# Side-chain swaps in a minibinder against a Nonomuraea ATPase domain protein

The target was a histidine kinase-like ATPase domain-containing protein from Nonomuraea, possibly a single domain of it. The site lay across several strands and their adjoining loops, where nonpolar side chains mixed with small polar residues and arginines.

Target sequence: MGNSEVVLWRSTTLRRDARTSWHARQATGLWLADHDPAVRSDALQIVAELVANVVQHVPNGRGRNWVGLRLGFGDGFVRLEVIDPGTPSPVPCFAPRQAGPLAESGRGLGIVACLSLRQGTRLLAGGRRVVWADVAAG

Starting binder, 64 residues: MSKEELKKYFLLYGFLFAKKLGYSDEESKRLAQKGFNMAVASGMEITEEMIEFQANMMVDYALE

A model of the two together, with the target as the first chain:
Amino acid sequence: MGNSEVVLWRSTTLRRDARTSWHARQATGLWLADHDPAVRSDALQIVAELVANVVQHVPNGRGRNWVGLRLGFGDGFVRLEVIDPGTPSPVPCFAPRQAGPLAESGRGLGIVACLSLRQGTRLLAGGRRVVWADVAAG
Amino acid sequence: MSKEELKKYFLLYGFLFAKKLGYSDEESKRLAQKGFNMAVASGMEITEEMIEFQANMMVDYALE
């Protein structure tokens, strides 16, 4: 797909705690302040659910106190990416990959599926998991 | 910590992480620098509290 390339534009890191989704919404809202309000509203809902998904899937402890958040643009969409706070495995990146559709057990995935063009996960080379969604913007 | 010190430690943490993943000294320096450049370009506020996580995450993206 020649027009699906994403240019990542903004990045921040957040403390993993009871307010992580709120902080993610604040950052996303600030970044999209001058964008279409409907796109911004959808992005705010989606980012909260993506953060909740990441926080639920990472076990407590071992310095897993942070979450990455990135926002970018593609052709007709905004890309939201939430980065797993887990520590990288010493295992090389040849370990079986878990890239694919968002794993789901709650209402949050229904909201993401309803509001996004597409969503999924991927593993970065160092083993961190990215949970992402594309929000129509055009 | 000064901005210069934050950059120094960001690059050091990125280098050490890339080395832990098995990259050579030369490649690890390149990846750490690429990760730092990406962090700056994306407006990331580098903080002493989060610097190791931030540097490691950006090396991961530099490898992508």

The binder engaged the site mainly through helix 3, with support from the end of helix 2 and the following loop. Every structure and binding outcome described here was computed rather than measured. Each round was compared with the working design, the best binder up to that point.

## Round 1: F17W, F53S and L63F

With F17W in helix 1 and F53S and L63F in helix 3, the binder was predicted to bind far worse and could not be placed reliably. Binder F53 had rested against target T13, W66, V67, G68, P85 and R128, whereas F17 only grazed target G126 and L63 met target A125. Losing the F53 ring was a plausible cause, though no swap was isolated.

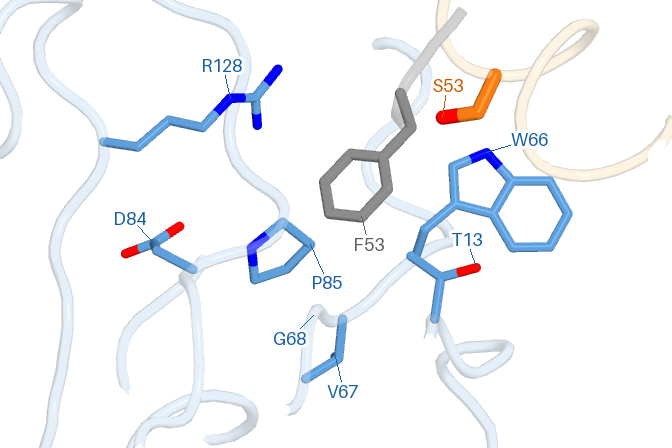
F53S laid onto the earlier pose, with the old side chain gray, the new one orange and target residues including T13, W66 and P85 blue. These views use one predicted model apiece and draw its polar contacts as dashes; a bond that most other predictions lack is treated as absent in the text.

## Round 2: F17Y, M44L and F53L

The combination of F17Y, M44L and F53L was predicted to bind worse. No dependable pose emerged. Leucine kept position 53 nonpolar but may have covered the surface less well than a flat ring. Altering F17, or the loop residue M44 that lay against target S11, could also have contributed.

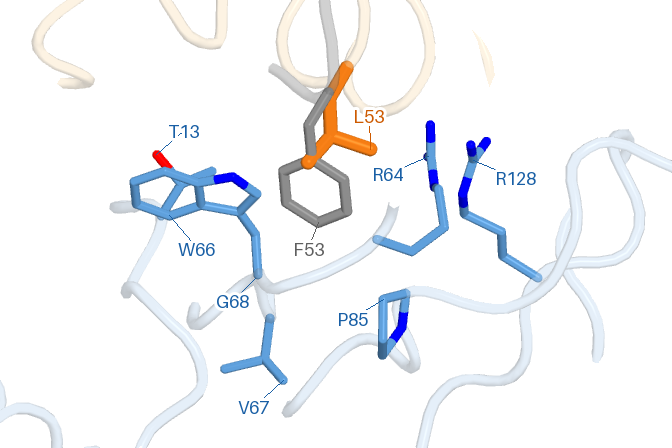
F53L among target T13, W66, V67 and G68.

## Round 3: M50A

M50A, in helix 3, was predicted to bind better and was carried forward. Methionine had touched target T13, L14 and W66; alanine kept only W66, and binder F53 lost touch with target R128. The contacts did not explain the gain, although a small, helix-favoring residue may have sat more easily beside the tryptophan.

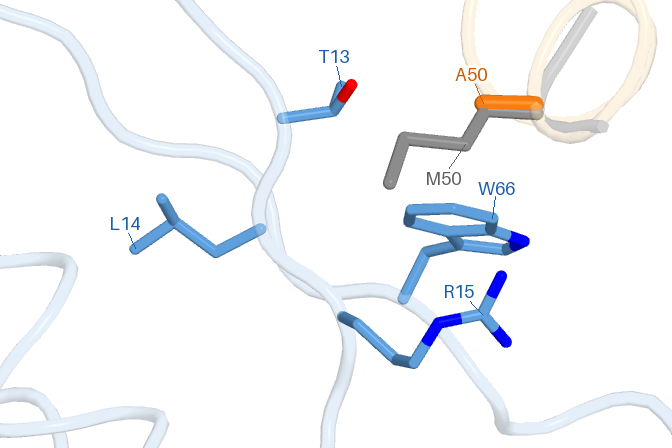
M50A beside target T13, L14 and W66.

## Round 4: A50Y

At the same position, A50Y was predicted to bind far worse. Alanine had fitted against target W66, but the tyrosine variant had no trustworthy placement. The order of alanine, methionine and tyrosine suggested limited room here.

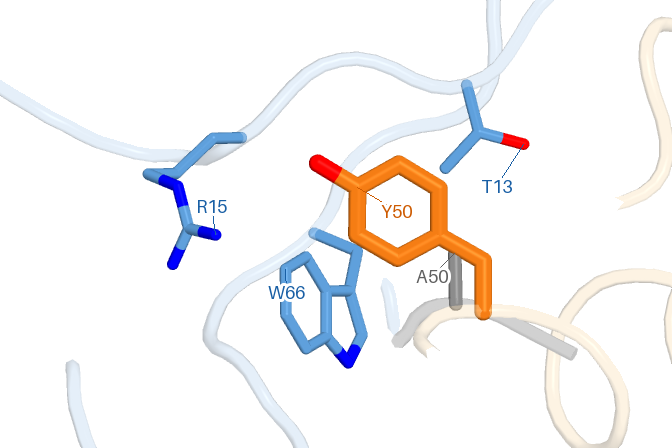
A50Y near target T13, R15 and W66.

## Round 5: Q54H, N56E and M57F

Three helix 3 swaps, Q54H, N56E and M57F, gave a variant predicted to bind far worse. Binder Q54 had hydrogen-bonded to target T13, N56 had brushed target R128, and M57 had leaned on target I83. A lost hydrogen bond or crowding by the new rings was conceivable, but the uncertain pose left the cause open.

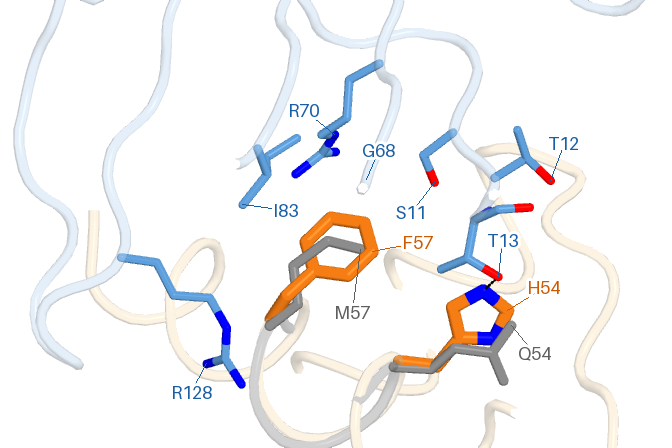
M57F and Q54H with target T13, G68 and I83.

## Round 6: Q33K

Predicted binding was essentially unchanged by Q33K in helix 2, and the swap was not kept. Neither glutamine nor lysine made lasting contact with the target, so the added charge apparently had no partner there.

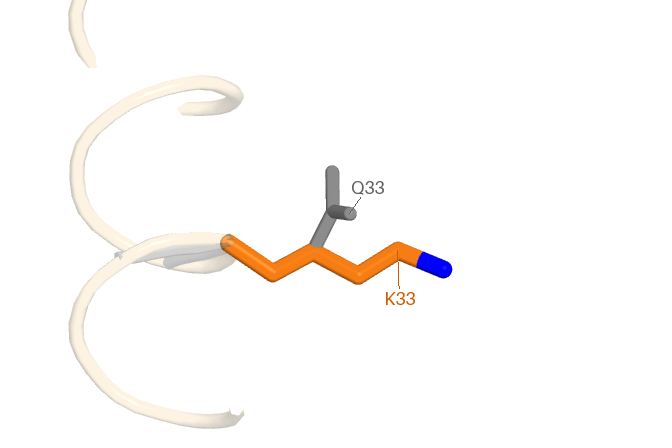
Q33K, with no target residue near enough to draw.

## Round 7: Q54Y, Y61R and E64L

A variant carrying Q54Y, Y61R and E64L was predicted to bind far worse, with no reliable pose. Binder Y61, in helix 3, had hydrogen-bonded to target R70 and E81 and lain against target I83 and L124. Binder E64 had formed a salt bridge with target R122, and Q54 a hydrogen bond with target T13. Disturbing any of these could have mattered, as could adding positive charge near the target's arginines.

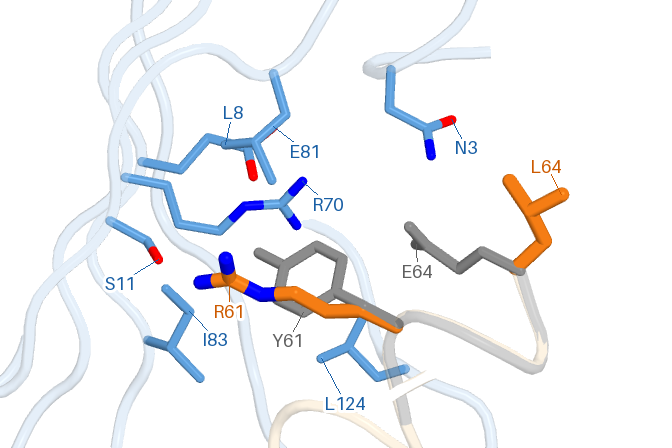
Y61R and E64L laid onto the earlier pose, near target R70, E81, I83 and L124.

## Round 8: E64N

E64N alone, at the binder's C terminus, was predicted to bind far worse. Asparagine preserved the contact with target L124 but, being neutral, could not keep the salt bridge to target R122. That charge pair therefore seemed to be the glutamate's main contribution.

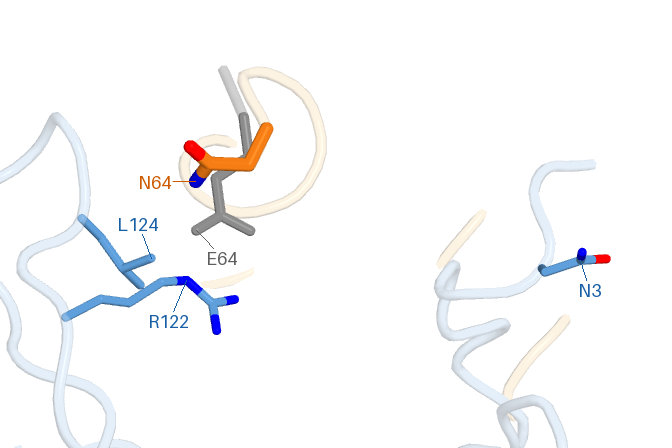
E64N beside target R122 and L124.

## Round 9: Y61Q

After Y61Q, the binder was predicted to bind far worse, and its placement became uncertain. Glutamine can form hydrogen bonds, but it probably could not both cover target I83 and reach target E81 as the tyrosine had.

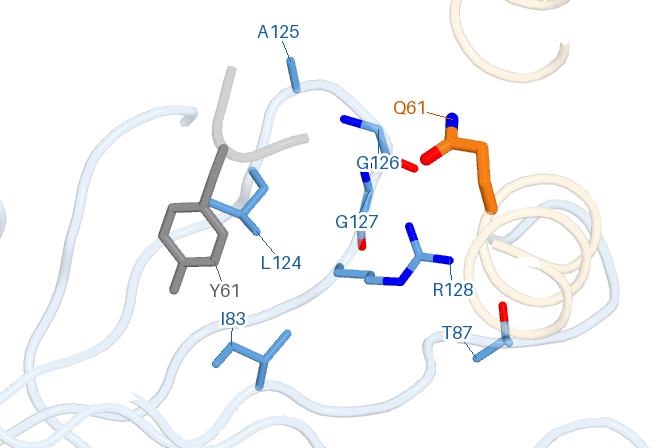
Y61Q laid onto the earlier pose, with target I83, L124 and R128.

## Round 10: F53Y

F53Y added only a hydroxyl, yet the variant was predicted to bind far worse. No convincing pose was found. The phenylalanine had nestled among target T13, W66, V67, G68 and P85, where there may have been neither space nor a hydrogen-bond partner for a polar tip.

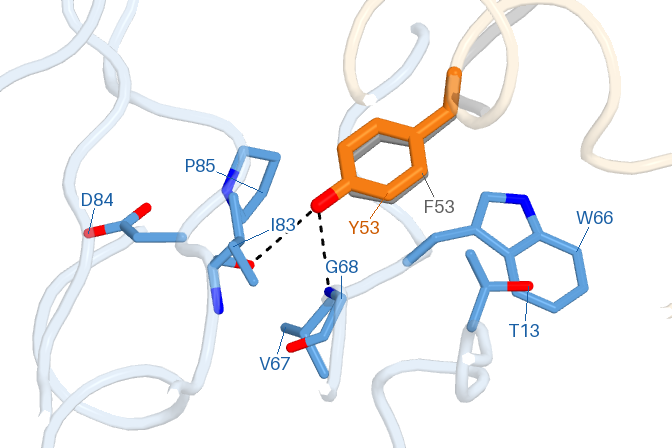
F53Y among target T13, W66, G68 and P85.

## Round 11: N56E

Tried on its own, N56E was predicted to bind far better and entered the working design. Where asparagine had scarcely reached target R128, the longer, negative glutamate formed a salt bridge. Binder F53 also regained contact with that arginine, perhaps because the bridge held it in place, while Y61 lost contact with target L124. This pointed to Q54H, M57F or both as the trouble in round 5.

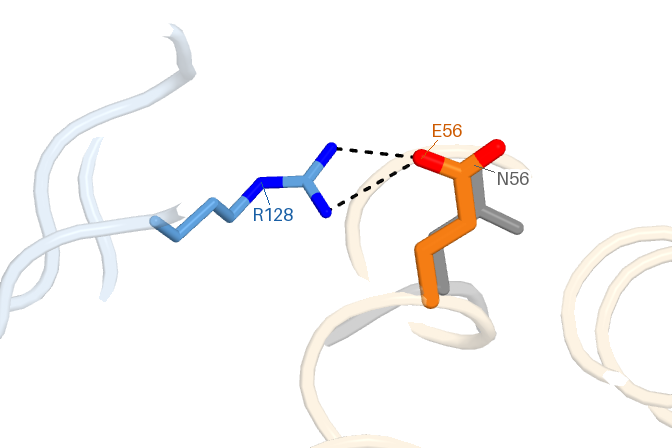
N56E next to target R128.

## Round 12: Y61E

The Y61E variant was predicted to bind far worse. Glutamate formed a salt bridge with target R70 and touched target M1 and L8, but it gave up target I83 and sat close to the like charge of target E81, formerly a hydrogen-bond partner. Binder M44 also left target S11. Repulsion and lost ring packing presumably outweighed the new contacts, including hydrogen bonds to the target's N-terminal backbone.

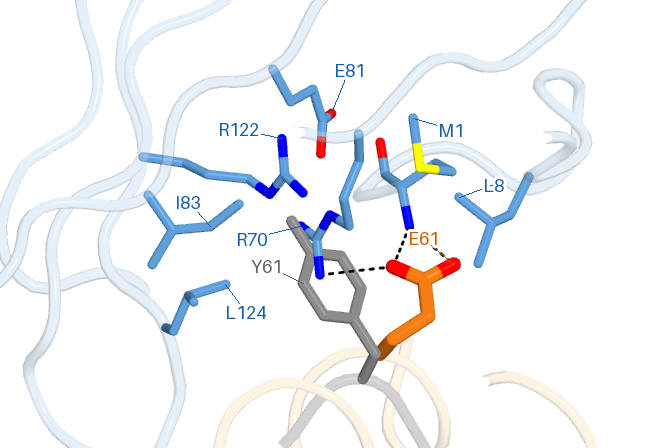
Y61E with target R70, E81 and I83.

## Round 13: M38E

M38E, in helix 2, was predicted to bind about as well as the working design and was not retained. A glancing contact with target R70 became a salt bridge. The cost of stripping water from the charges may have offset their attraction.

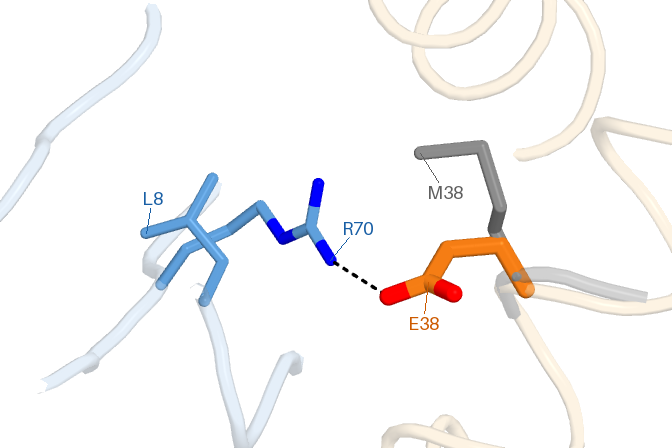
M38E near target L8 and R70.

## Round 14: L16K, N37D and M57I

Together, L16K, N37D and M57I produced a binder predicted to bind better, and all three were carried forward. Positions 16 in helix 1 and 37 in helix 2 had no persistent target contact before or after. At position 57, methionine's packing against target I83 gave way to light contact with target G68, I83 and R128. These contacts did not account for the gain, and no single swap could be credited.

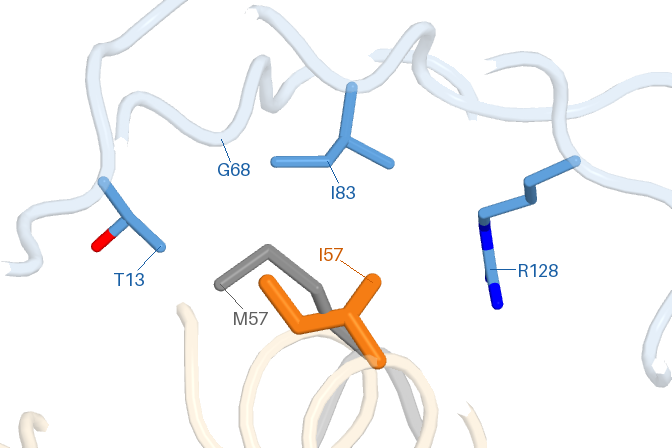
M57I with target G68, I83 and R128.

## Round 15: I57T

I57T made little difference to predicted binding, so isoleucine stayed. Threonine settled against target R128 in place of isoleucine's faint contacts. Both side chains are compact and branched, which suggested that some polarity was tolerated within this shape.

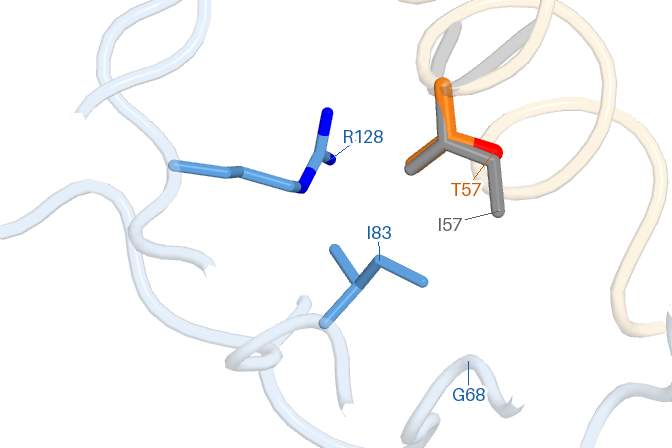
I57T beside target G68, I83 and R128.

## Round 16: M44L, E56F and Y61Q

With M44L, E56F and Y61Q, the binder was predicted to bind far worse, and its pose shifted. Binder L44 touched target S11 and T12, while F56 lay against target L124 and R128 without the salt bridge. Binder Q61 hydrogen-bonded to target R70 but lacked tyrosine's contacts with target I83 and E81. Hydrogen bonds from binder S42 to target S11 and binder D60 to target G126 also disappeared. Earlier rounds made positions 56 and 61 the likelier causes.

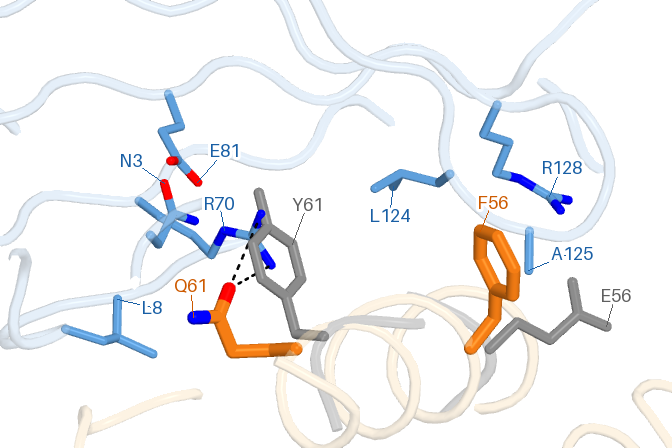
Y61Q and E56F with target R70, E81, L124 and R128.

## Round 17: E49L

E49L, early in helix 3, was predicted to bind far worse. Leucine still touched target W66, but a backbone hydrogen bond with that residue was lost, as was the contact between binder S42 and target W9. Glutamate had paired with target R15 in the starting design, so its charge may also have suited this edge of the site.

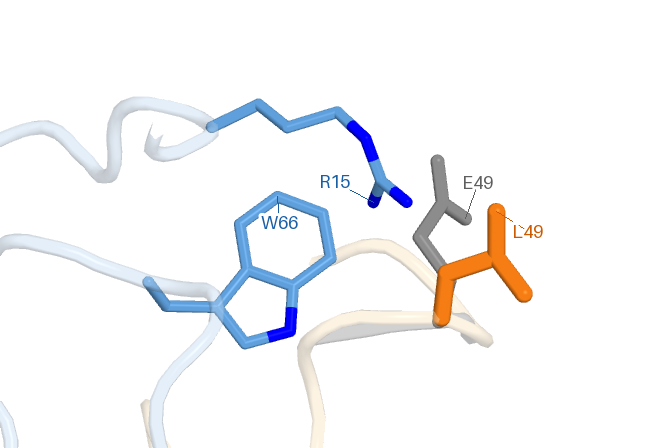
E49L beside target R15 and W66.

## The design with L16K, N37D, M50A, N56E and M57I

The best design overall came from round 14. It carried these five swaps, had a confidently modelled interface and was predicted to bind far better than the starting binder.

Final sequence: MSKEELKKYFLLYGFKFAKKLGYSDEESKRLAQKGFDMAVASGMEITEEAIEFQAEIMVDYALE

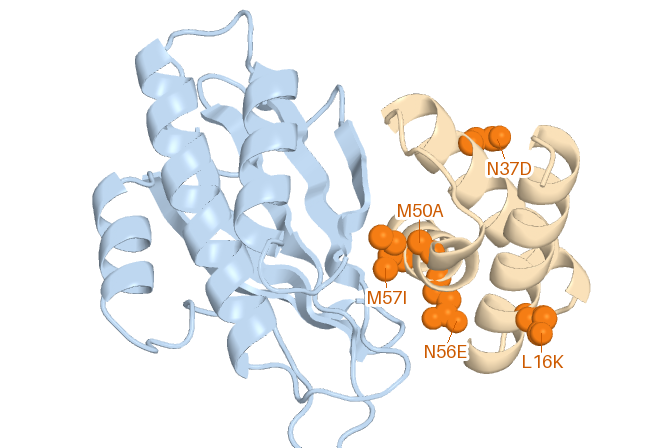
The whole final complex, with the target pale blue, the binder pale orange and the side chains changed by L16K, N37D, M50A, N56E and M57I as orange spheres.

## What the target wanted from a binder

The predictions favored a helix presenting two aromatic residues: F53 against target T13 and W66 to G68, and Y61 against target R70 and I83 with a hydrogen bond to target E81. They also favored glutamates at binder positions 56 and 64, paired with target R128 and R122, and a glutamate at 49 and a small residue at 50 beside target W66.

Hydrogen bonds from binder S42, Q54 and D60 to target S11, T13 and G126, respectively, and packing of binder M44 on target S11 completed the modelled interface, although none of these positions was tested alone. Position 57 accepted isoleucine or threonine.

The predictions disfavored bulk at 50, a hydroxyl on the ring at 53, glutamine or glutamate at 61, and the neutral replacements tried at 49 and 64. Added negative charge depended on placement: a new salt bridge improved predicted binding at target R128, but neither of those made with target R70 brought a net gain.